The transposase family protein from Streptomyces posed a problem of mixed chemistry. Its largely helical binding site placed aliphatic and aromatic side chains among charged ones, so a binder had to cover nonpolar surface without stranding the polar groups beside it. The binder was a nanobody (VHH) of 118 residues.

Target sequence: MRLRLAHCTTTELRAWTALTGPQMHHLVRQLWEIAPDTGRGRSWALPFADRVLLIVLAYRTNLTMQQLGTLFGVSHAAAYRVVARLA

Starting nanobody sequence: QVQLVETGGGLVQPGGSLKLSCAASGSIDSIILDGWYRQAPGKQRELVATMFDDGDTYSEDSVKGRFTISRDNAKNTVYLQMNSLKPEDTAVYYCNALIRSSGYGPYWGQGTQVTVSS

This is the structural model for those sequences.
Amino acid sequence: MRLRLAHCTTTELRAWTALTGPQMHHLVRQLWEIAPDTGRGRSWALPFADRVLLIVLAYRTNLTMQQLGTLFGVSHAAAYRVVARLA
Amino acid sequence: QVQLVETGGGLVQPGGSLKLSCAASGSIDSIILDGWYRQAPGKQRELVATMFDDGDTYSEDSVKGRFTISRDNAKNTVYLQMNSLKPEDTAVYYCNALIRSSGYGPYWGQGTQVTVSS
């Protein structure tokens, strides 16, 4: 499984995140403004937009980092790193 | 610094087509995300379509099947092909991009007017 924001319908996003598609896409833009990905440091396993989606799911669901990793097609450690960096 | 310039707006009859362009210029390292918003008079600006950096696209339900977003990476230009235009598509269309450059801000164009009227 390789969950990606581009492939999510509004129905799926609303069910999983309580946000509509437009709200999620707007949130990606808002977070970029506050904390842009400079490209410096260790490279990320996921594009910026999908890191935002992973973080939202981590806070709004009971999914473990291992389950999130499986869902996005990245390792447990990579999923943890995404959440820990932004938190 | 980065500038976004929209072109291609105009007056068109219902059922017609237009192709909008948004060219990014300046010192650009990479484009992370770009896309199109629109704002009709008295309404909030709304998302129309998004182009992701891997080439995947998203379109709002109200325009799905009628509008297609595409990108020419060599020209740093994103397009919006608008077909089967309706009066309710009348709005100022803005492009937006998340661009890694000397700055990092979201960049907005100044907008291009699209008017669909008989």
């Amino acid at each position: 499984m390789r969950l990606r924001l581009a492939h999510c319908t509004t129905t799926e996003l609303r069910a999983w995140t309580a946000l509509t598609g437009p709200q999620m896409h707007h949130l990606v833009r808002q977070l970029w403004e506050i904390a842009p990905d400079t490209g410096r440091g260790r490279s990320w396993a996921l594009p910026f937009a999908d890191r935002v989606l992973l973080i939202v799911l981590a806070y709004r669901t009971n999914l473990t980092m291992q389950q999130l990793g499986t869902l996005f097609g990245v390792s447990h450690a990579a999923a943890y790193r995404v959440v820990a960096r932004l938190a | 610094q980065v500038q976004l310039v929209e072109t291609g707006g105009g007056l068109v009859q219902p059922g017609g087509s237009l192709k909008l362009s948004c060219a990014a210029s300046g010192s650009i390292d990479s484009i992370i995300l770009d896309g199109w918003y629109r704002q009709a008079p008295g309404k909030q600006r709304e998302l129309v379509a998004t182009m992701f950096d891997d080439g995947d696209t998203y379109s709002e339900d109200s325009v799905k099947g009628r509008f297609t977003i595409s990108r020419d990476n060599a020209k740093n230009t994103v397009y919006l092909q608008m077909n089967s235009l309706k009066p309710e598509d009348t709005a100022v269309y803005y492009c937006n991009a998340l661009i890694r450059s000397s700055g990092y801000g979201p960049y907005w164009g100044q907008g291009t007017q699209v008017t669909v009227s008989s």

All structures and outcomes here were predicted by computation, and none was tested experimentally. Residues are numbered sequentially along each chain, not by an antibody scheme, and belong to the nanobody unless assigned to the target.

Each candidate was made from the baseline, the best design up to that point. Its replacements were carried forward only if it became the new baseline.

## Candidate 1

It seemed that R100Y, S102D and P106F left predicted affinity far lower. In CDR3, R100 had formed a salt bridge with target D37, while P106 had rested against target E33. Tyrosine could not supply that positive charge, a plausible cost, but the candidate had no reliable pose in which to check this.

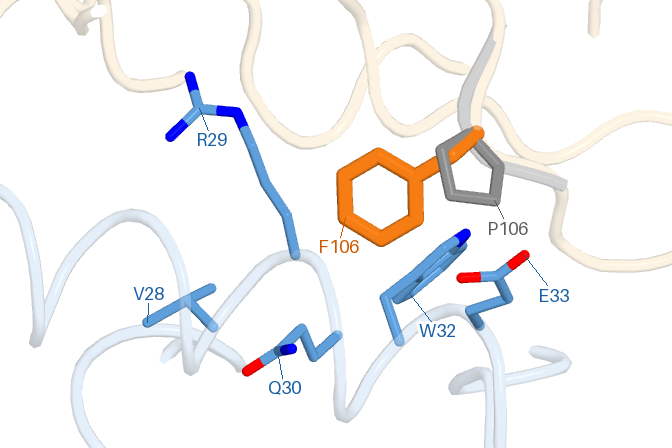
P106F is overlaid on the earlier pose near target R29, W32 and E33, with the old side chain gray, the new one orange and target residues blue. Each close-up shows one of several predicted models, with close polar atoms joined by dashes; the text follows the consensus of the predictions, so the two can differ.

## Candidate 2

Introducing L33P, G35L and F52Y gave much looser predicted binding. L33 in CDR1 had lain against target R29, and F52 in CDR2 against target L5, A6, H25 and A49. Proline restricts the backbone, leucine needs more room than glycine, and tyrosine adds a polar hydroxyl. Any of these might explain why no dependable complex emerged.

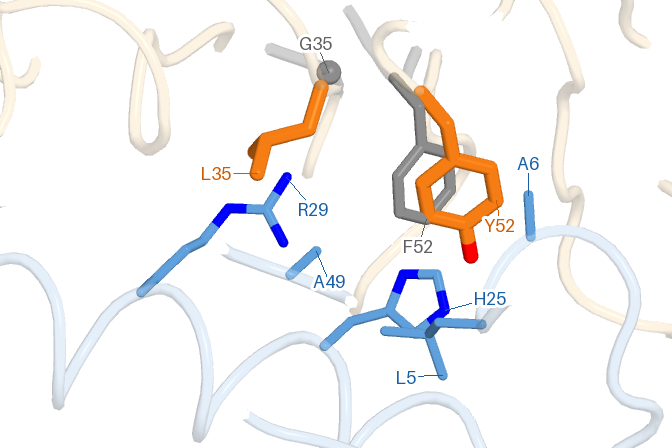
F52Y and G35L are overlaid on the earlier pose near target L5, H25, R29 and A49.

## Candidate 3

With T57R, Y58R and N96F included, the binder was predicted to fall far short of the baseline. Its placement became uncertain. Y58 had packed against target H25, and N96 had hydrogen-bonded to target R29. A phenylalanine side chain cannot accept that bond, and the added arginines may have suited this partly basic surface poorly.

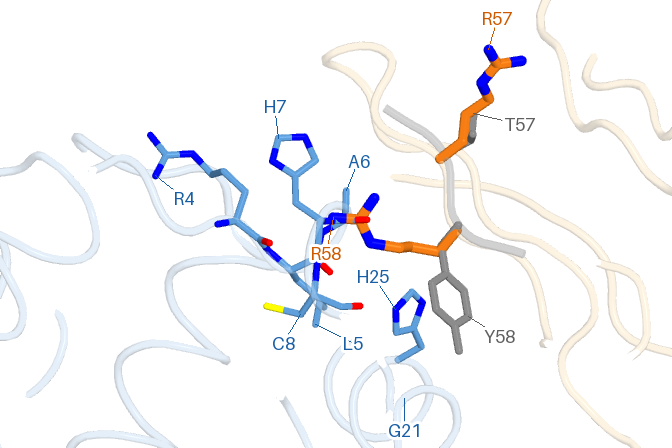
Y58R and T57R are overlaid on the earlier pose near target A6, H7 and H25.

## Candidate 4

The D34N, D56N and R100S variant showed reduced binding in the prediction. D34 had only grazed target R29, and D56 had hydrogen-bonded to target H7. Serine is short and uncharged, so it could not reproduce the salt bridge from R100 to target D37. Without a trustworthy pose, the cause remained open.

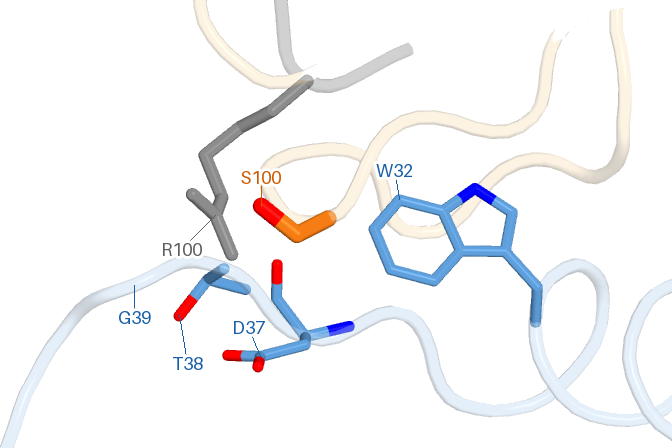
R100S is overlaid on the earlier pose near target D37, T38 and G39.

## Candidate 5

The computed affinity of the D54A, D56A and P106D variant rose far above the baseline. D54 had made no lasting contact, whereas A54 touched target P47. A56 gave up the hydrogen bond to target H7 and packed against target L5 and A6. D106 exchanged proline's contact with target E33 for a salt bridge to target R29.

Nearby, I32 gained contact with target F48, and L33 with target H25 and V28, although framework Y37 lost its hold on target R29. Removing carboxylates beside nonpolar surface while adding one beside an arginine probably improved the chemical match, but the individual contributions could not be separated. This candidate became the baseline.

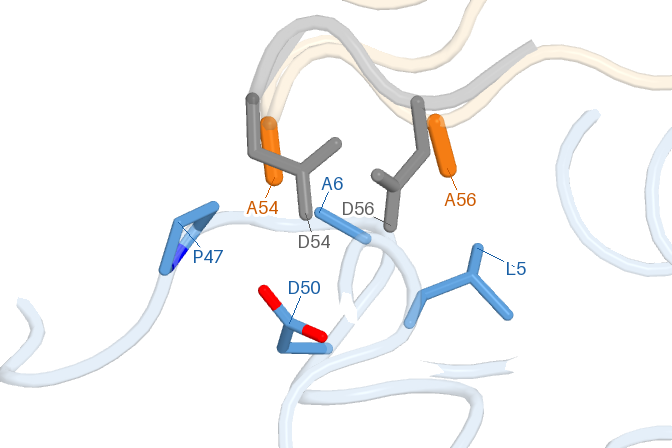
D56A and D54A are shown near target L5, A6, P47 and D50, with the old binder overlaid on the new pose.

## Candidate 6

Y58N, N96R and I99L appeared to lower predicted affinity sharply. In the new baseline, Y58 lay against target L5, L13 and G21 and hydrogen-bonded to the backbone of target C8. No convincing pose was found. Asparagine probably covered too little of that surface, and R96 may have been repelled by target R29.

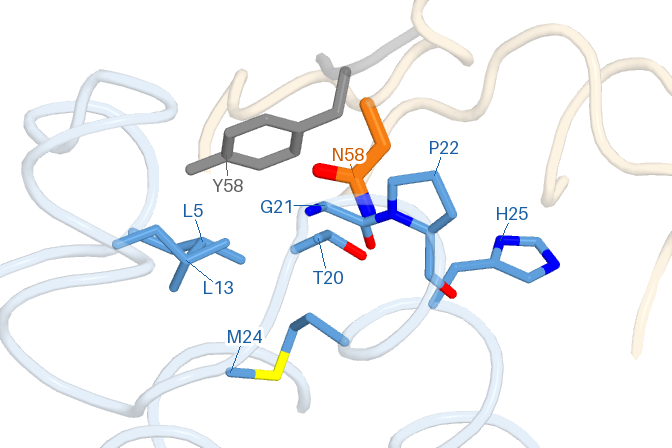
Y58N is overlaid on the earlier pose near target L5, L13 and G21.

## Candidate 7

Combining Y58F, L98F and R100Q produced far weaker modelled binding. F58 still packed in the same region but had no hydroxyl to bond with the backbone of target C8. Q100 lost the salt bridge to target D37. F98 kept leucine's contacts with target R29 and W32 and reached target E33, yet the added packing apparently did not offset the losses.

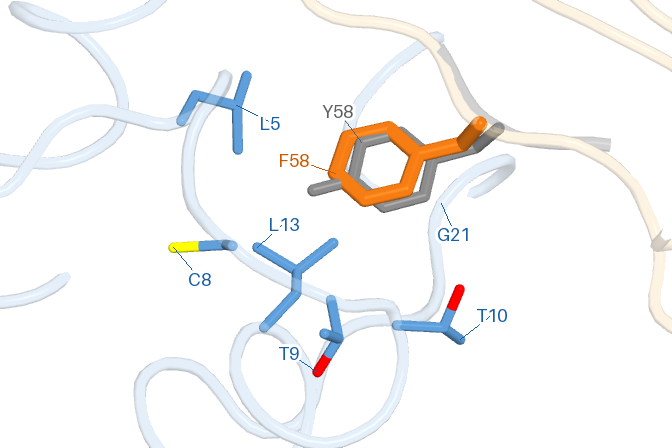
Y58F is shown among target L5, C8, T10, L13 and G21.

## Candidate 8

Carrying I32V, L98W and Y104Q, the binder was expected to underperform the baseline badly. All the original side chains had touched the indole of target W32, so this candidate remodelled its surroundings at once. The bulky W98 may have crowded the space beside target R29, although the pose was too uncertain to tell.

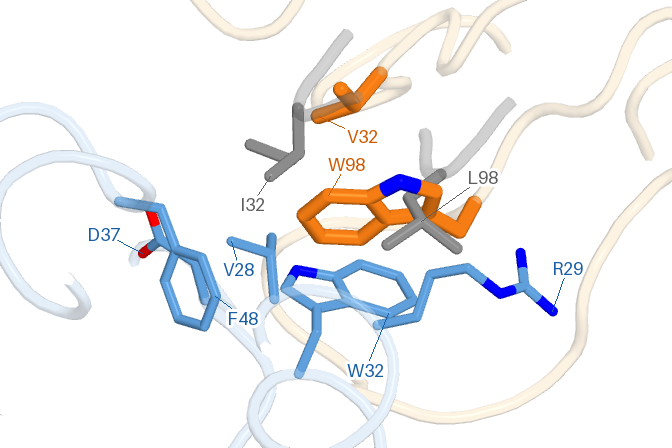
L98W and I32V are overlaid on the earlier pose near target R29, W32 and F48.

## Candidate 9

The A56D, R100Y and D106P variant showed greatly reduced predicted binding. It could not be placed reliably on the target. It restored the starting residues at 56 and 106 and removed the charges that had paired with target R29 and D37, which plausibly accounted for much of the decline.

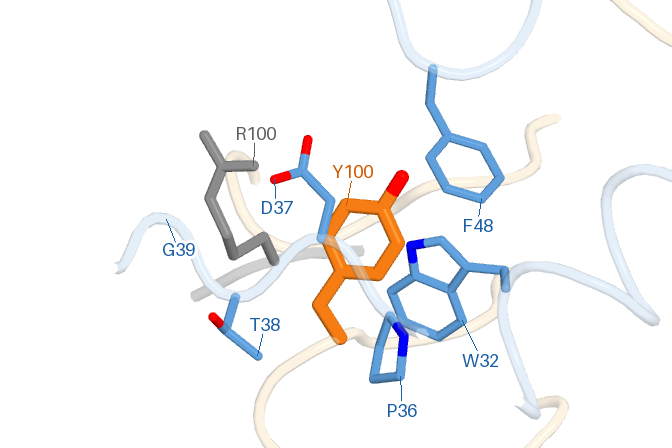
R100Y is overlaid on the earlier pose near target W32, D37 and T38.

## Candidate 10

With F52I, Y104I, G105M and D106W, affinity probably sank far below the baseline, according to the prediction. F52 had nestled among target L5, M24, H25, V28 and A49. Branched isoleucine may have filled that space less well than a flat ring, and tryptophan could not form a salt bridge with target R29. No credible pose was available to distinguish these effects.

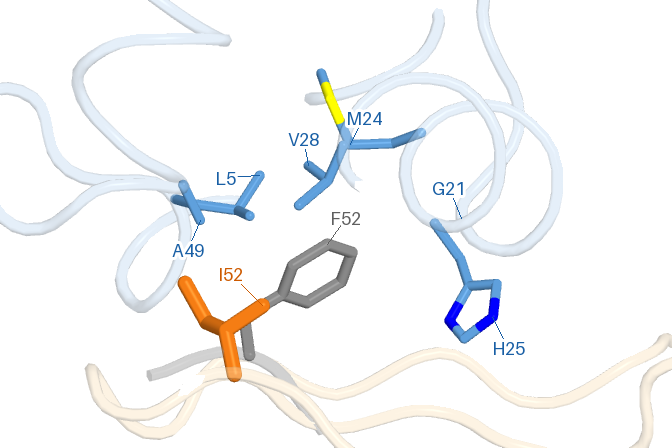
F52I is overlaid on the earlier pose among target L5, M24, H25, V28 and A49.

## Candidate 11

F52L, L98A, I99T and D106E seemed to leave computed affinity much lower. The binding arrangement was unresolved. Leucine at 52 and alanine at 98 stayed nonpolar but offered less surface to target H25 and W32, respectively, while glutamate kept the charge at 106 on a longer arm. Preserving chemical class was evidently not enough for this combination.

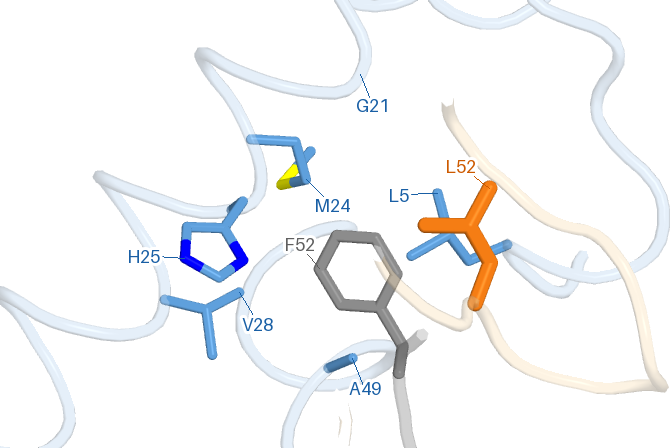
F52L is overlaid on the earlier pose near target M24, H25 and V28.

## Candidate 12

When L98G, R100K and D106V were introduced, predicted binding loosened greatly. G98 scarcely reached target W32. K100, though still positive, leaned on that tryptophan instead of pairing with target D37, and V106 touched target R29 without balancing its charge. New hydrogen bonds from Y37 to target R29 and from the G105 backbone to target W32 apparently could not compensate.

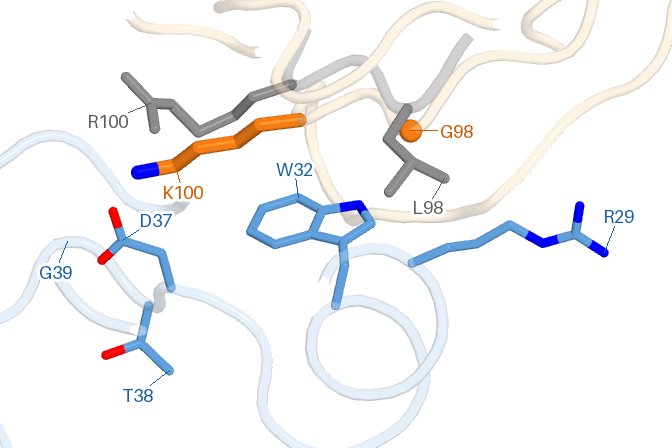
R100K and L98G are shown near target R29, W32 and D37.

## Candidate 13

With I32L, D53E, Y104R and G105N in place, the binder was predicted to outbind the baseline. L32 kept contact with target W32 and F48, and N105 remained peripheral. E53 lost aspartate's hydrogen bonds to the backbone of target F48 and A49, while R104 gave up tyrosine's packing against target W32, P36 and T38.

These local changes did not explain the gain, which may have arisen elsewhere. Y58 added a hydrogen bond to the backbone of target L5, and R100 moved onto target W32, albeit close to the like charge of target R51. This candidate became the baseline.

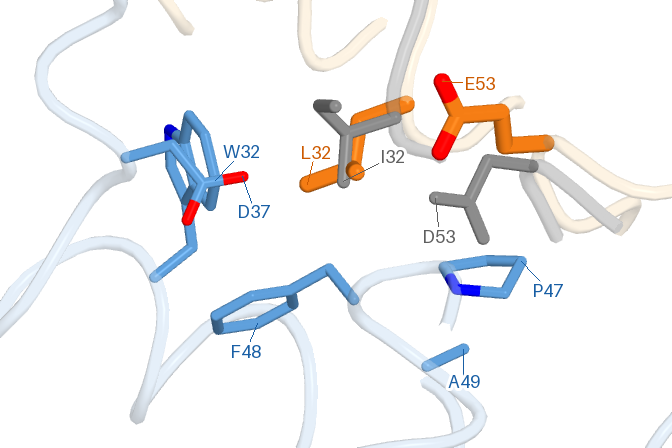
I32L and D53E are shown near target W32, P47, F48 and A49.

## Candidate 14

The F52Q, E53W, A56L and Y58N variant displayed far poorer modelled binding. No well-defined complex remained. Both aromatic rings that had packed against target L5 and its surroundings became polar amides, and the added bulk at 53 and 56 presumably could not stand in for them.

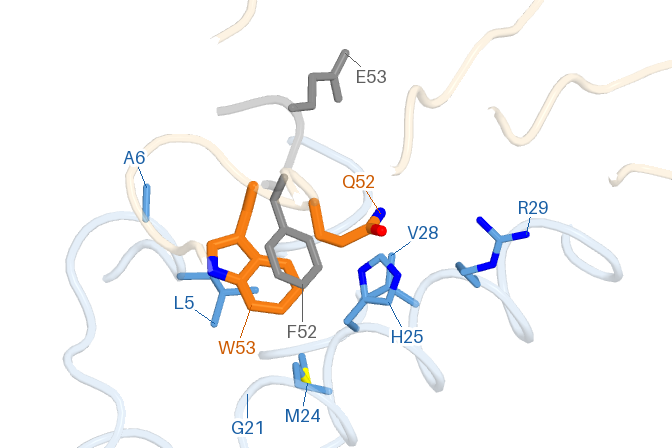
F52Q and E53W are shown near target L5, M24, H25 and V28.

## Candidate 15

The predicted affinity of the T50S, S59K, N96E and N105T variant slipped below the baseline. S50 preserved the hydrogen bond to target H25, K59 found no steady partner, and T105 packed against target W32. E96 gained a salt bridge with target R29 and a hydrogen bond to target H25. However, L33 lost contact with target R29, F52 with target M24, and Y58 with the backbone of target L5, perhaps outweighing those gains.

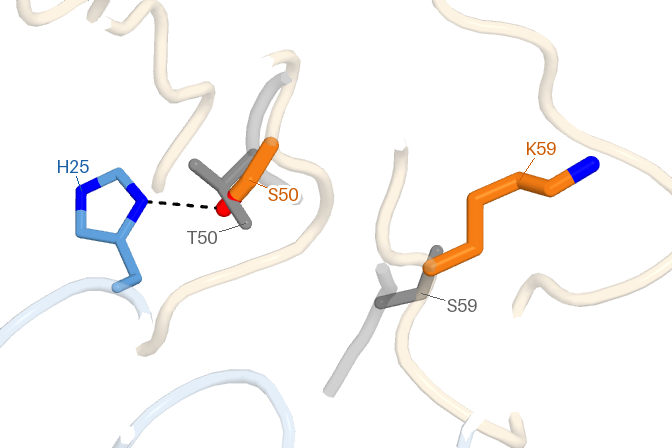
T50S and S59K are shown with target H25.

## Candidate 16

It appeared that L32I, A54N, N105A and D106F cut predicted affinity steeply. Isoleucine had served at 32 before, and A54 and N105 had only brushed the target. Losing the salt bridge from D106 to target R29 was therefore the leading suspect, though an indeterminate pose left this unconfirmed.

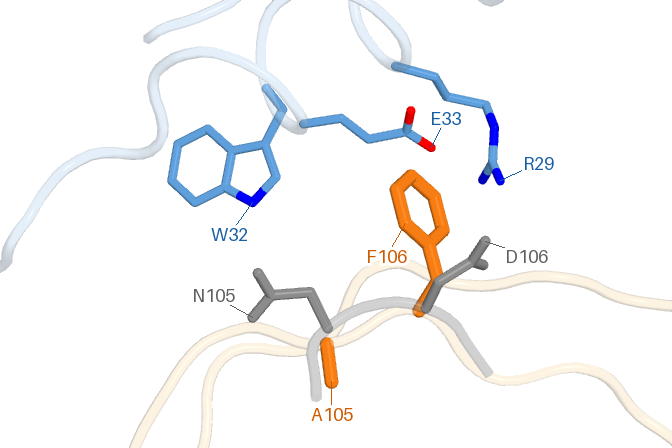
D106F and N105A are overlaid on the earlier pose near target R29, W32 and E33.

## Candidate 17

Introducing T50V, F52Y, E53M and L98V led to much weaker computed binding. The nanobody had no clear position on the target. Valine resembles threonine in shape but lacks the hydroxyl to bond with target H25. Conversely, tyrosine brought a hydroxyl to the mostly nonpolar surroundings of position 52. Either mismatch could have contributed.

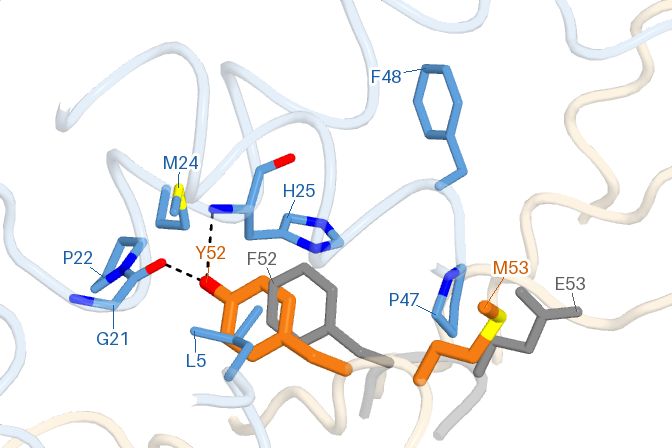
F52Y and E53M are shown near target M24, H25, P47 and F48.

## Candidate 18

With G35Y, F52N and A56D included, the binder was expected to trail the baseline. The pose shifted: Y35 hydrogen-bonded to target H25, while Y37 and T50 lost their bonds to it. N52 touched only target P47, abandoning phenylalanine's cluster of contacts. D56 came near the negative charge of target D50, suggesting a reason why alanine suited this position.

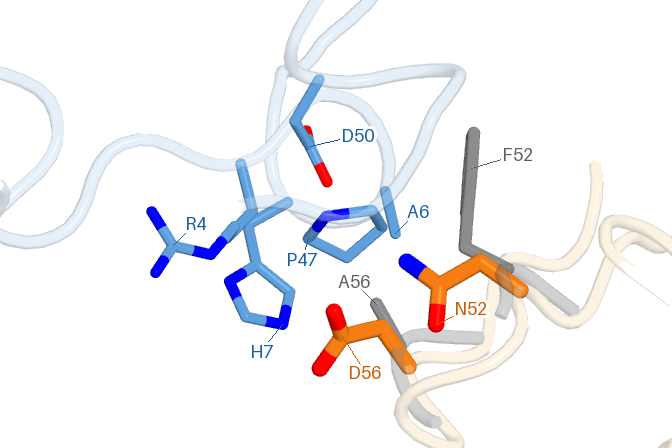
F52N and A56D are shown near target A6, P47 and D50, with the old binder overlaid on the new pose.

## Candidate 19

The L32V, A56L and R100V variant showed markedly reduced binding in the prediction. V32 and L56 kept their predecessors' partners, but V100 lost the salt bridge to target D37. F52 also lost target A49 and Y58 lost target L5, possibly because the larger L56 displaced them. New hydrogen bonds from R104 to the target backbone did not rescue the candidate.

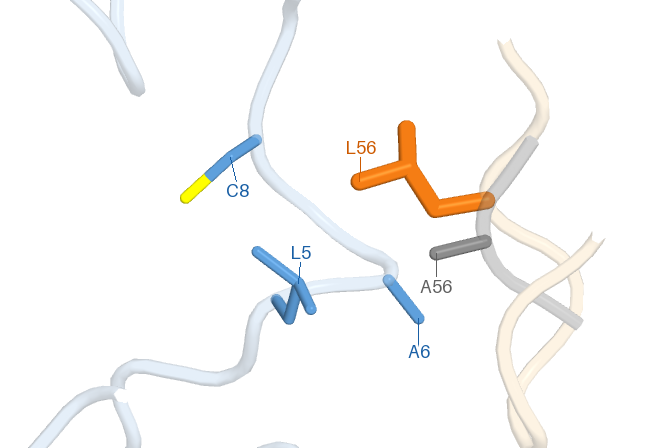
A56L is shown beside target L5, A6 and C8.

## The resulting design

Candidate 13 was the best overall, with a confidently modelled interface and far better predicted binding than the start. It carried I32L, D53E, D54A, D56A, Y104R, G105N and P106D.

Final sequence: QVQLVETGGGLVQPGGSLKLSCAASGSIDSILLDGWYRQAPGKQRELVATMFEAGATYSEDSVKGRFTISRDNAKNTVYLQMNSLKPEDTAVYYCNALIRSSGRNDYWGQGTQVTVSS

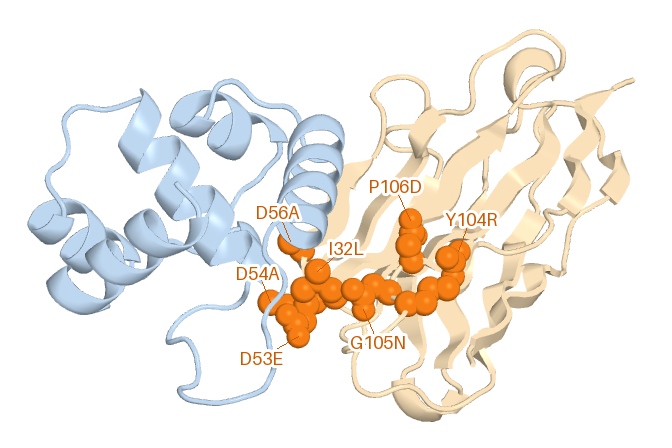
The whole final complex is shown with the target pale blue, the binder pale orange and side chains that differ from the start as orange spheres.

Because replacements always came in groups, preferences at single positions remained inferences. The predictions favored phenylalanine at 52, among target L5, M24, H25, V28 and A49, and tyrosine at 58, with its ring against nonpolar surface and its hydroxyl available to the target backbone. Small, uncharged alanines suited 54 and 56. Leucines at 32, 33 and 98 together covered the stretch around target V28, R29, W32 and F48.

The favored polar partners were Y37 and T50 for target H25, N96 and D106 for target R29, and R100 for target D37. Framework L47 added packing against target P22, H25 and H26, and K64 hydrogen-bonded to target T10.

The predictions argued against replacing the rings at 52 and 58, placing an acid or a bulky group at 56, resizing L98, or giving up the arginine at 100 and the aspartate at 106. They favored a binder that kept this close packing together with both salt bridges.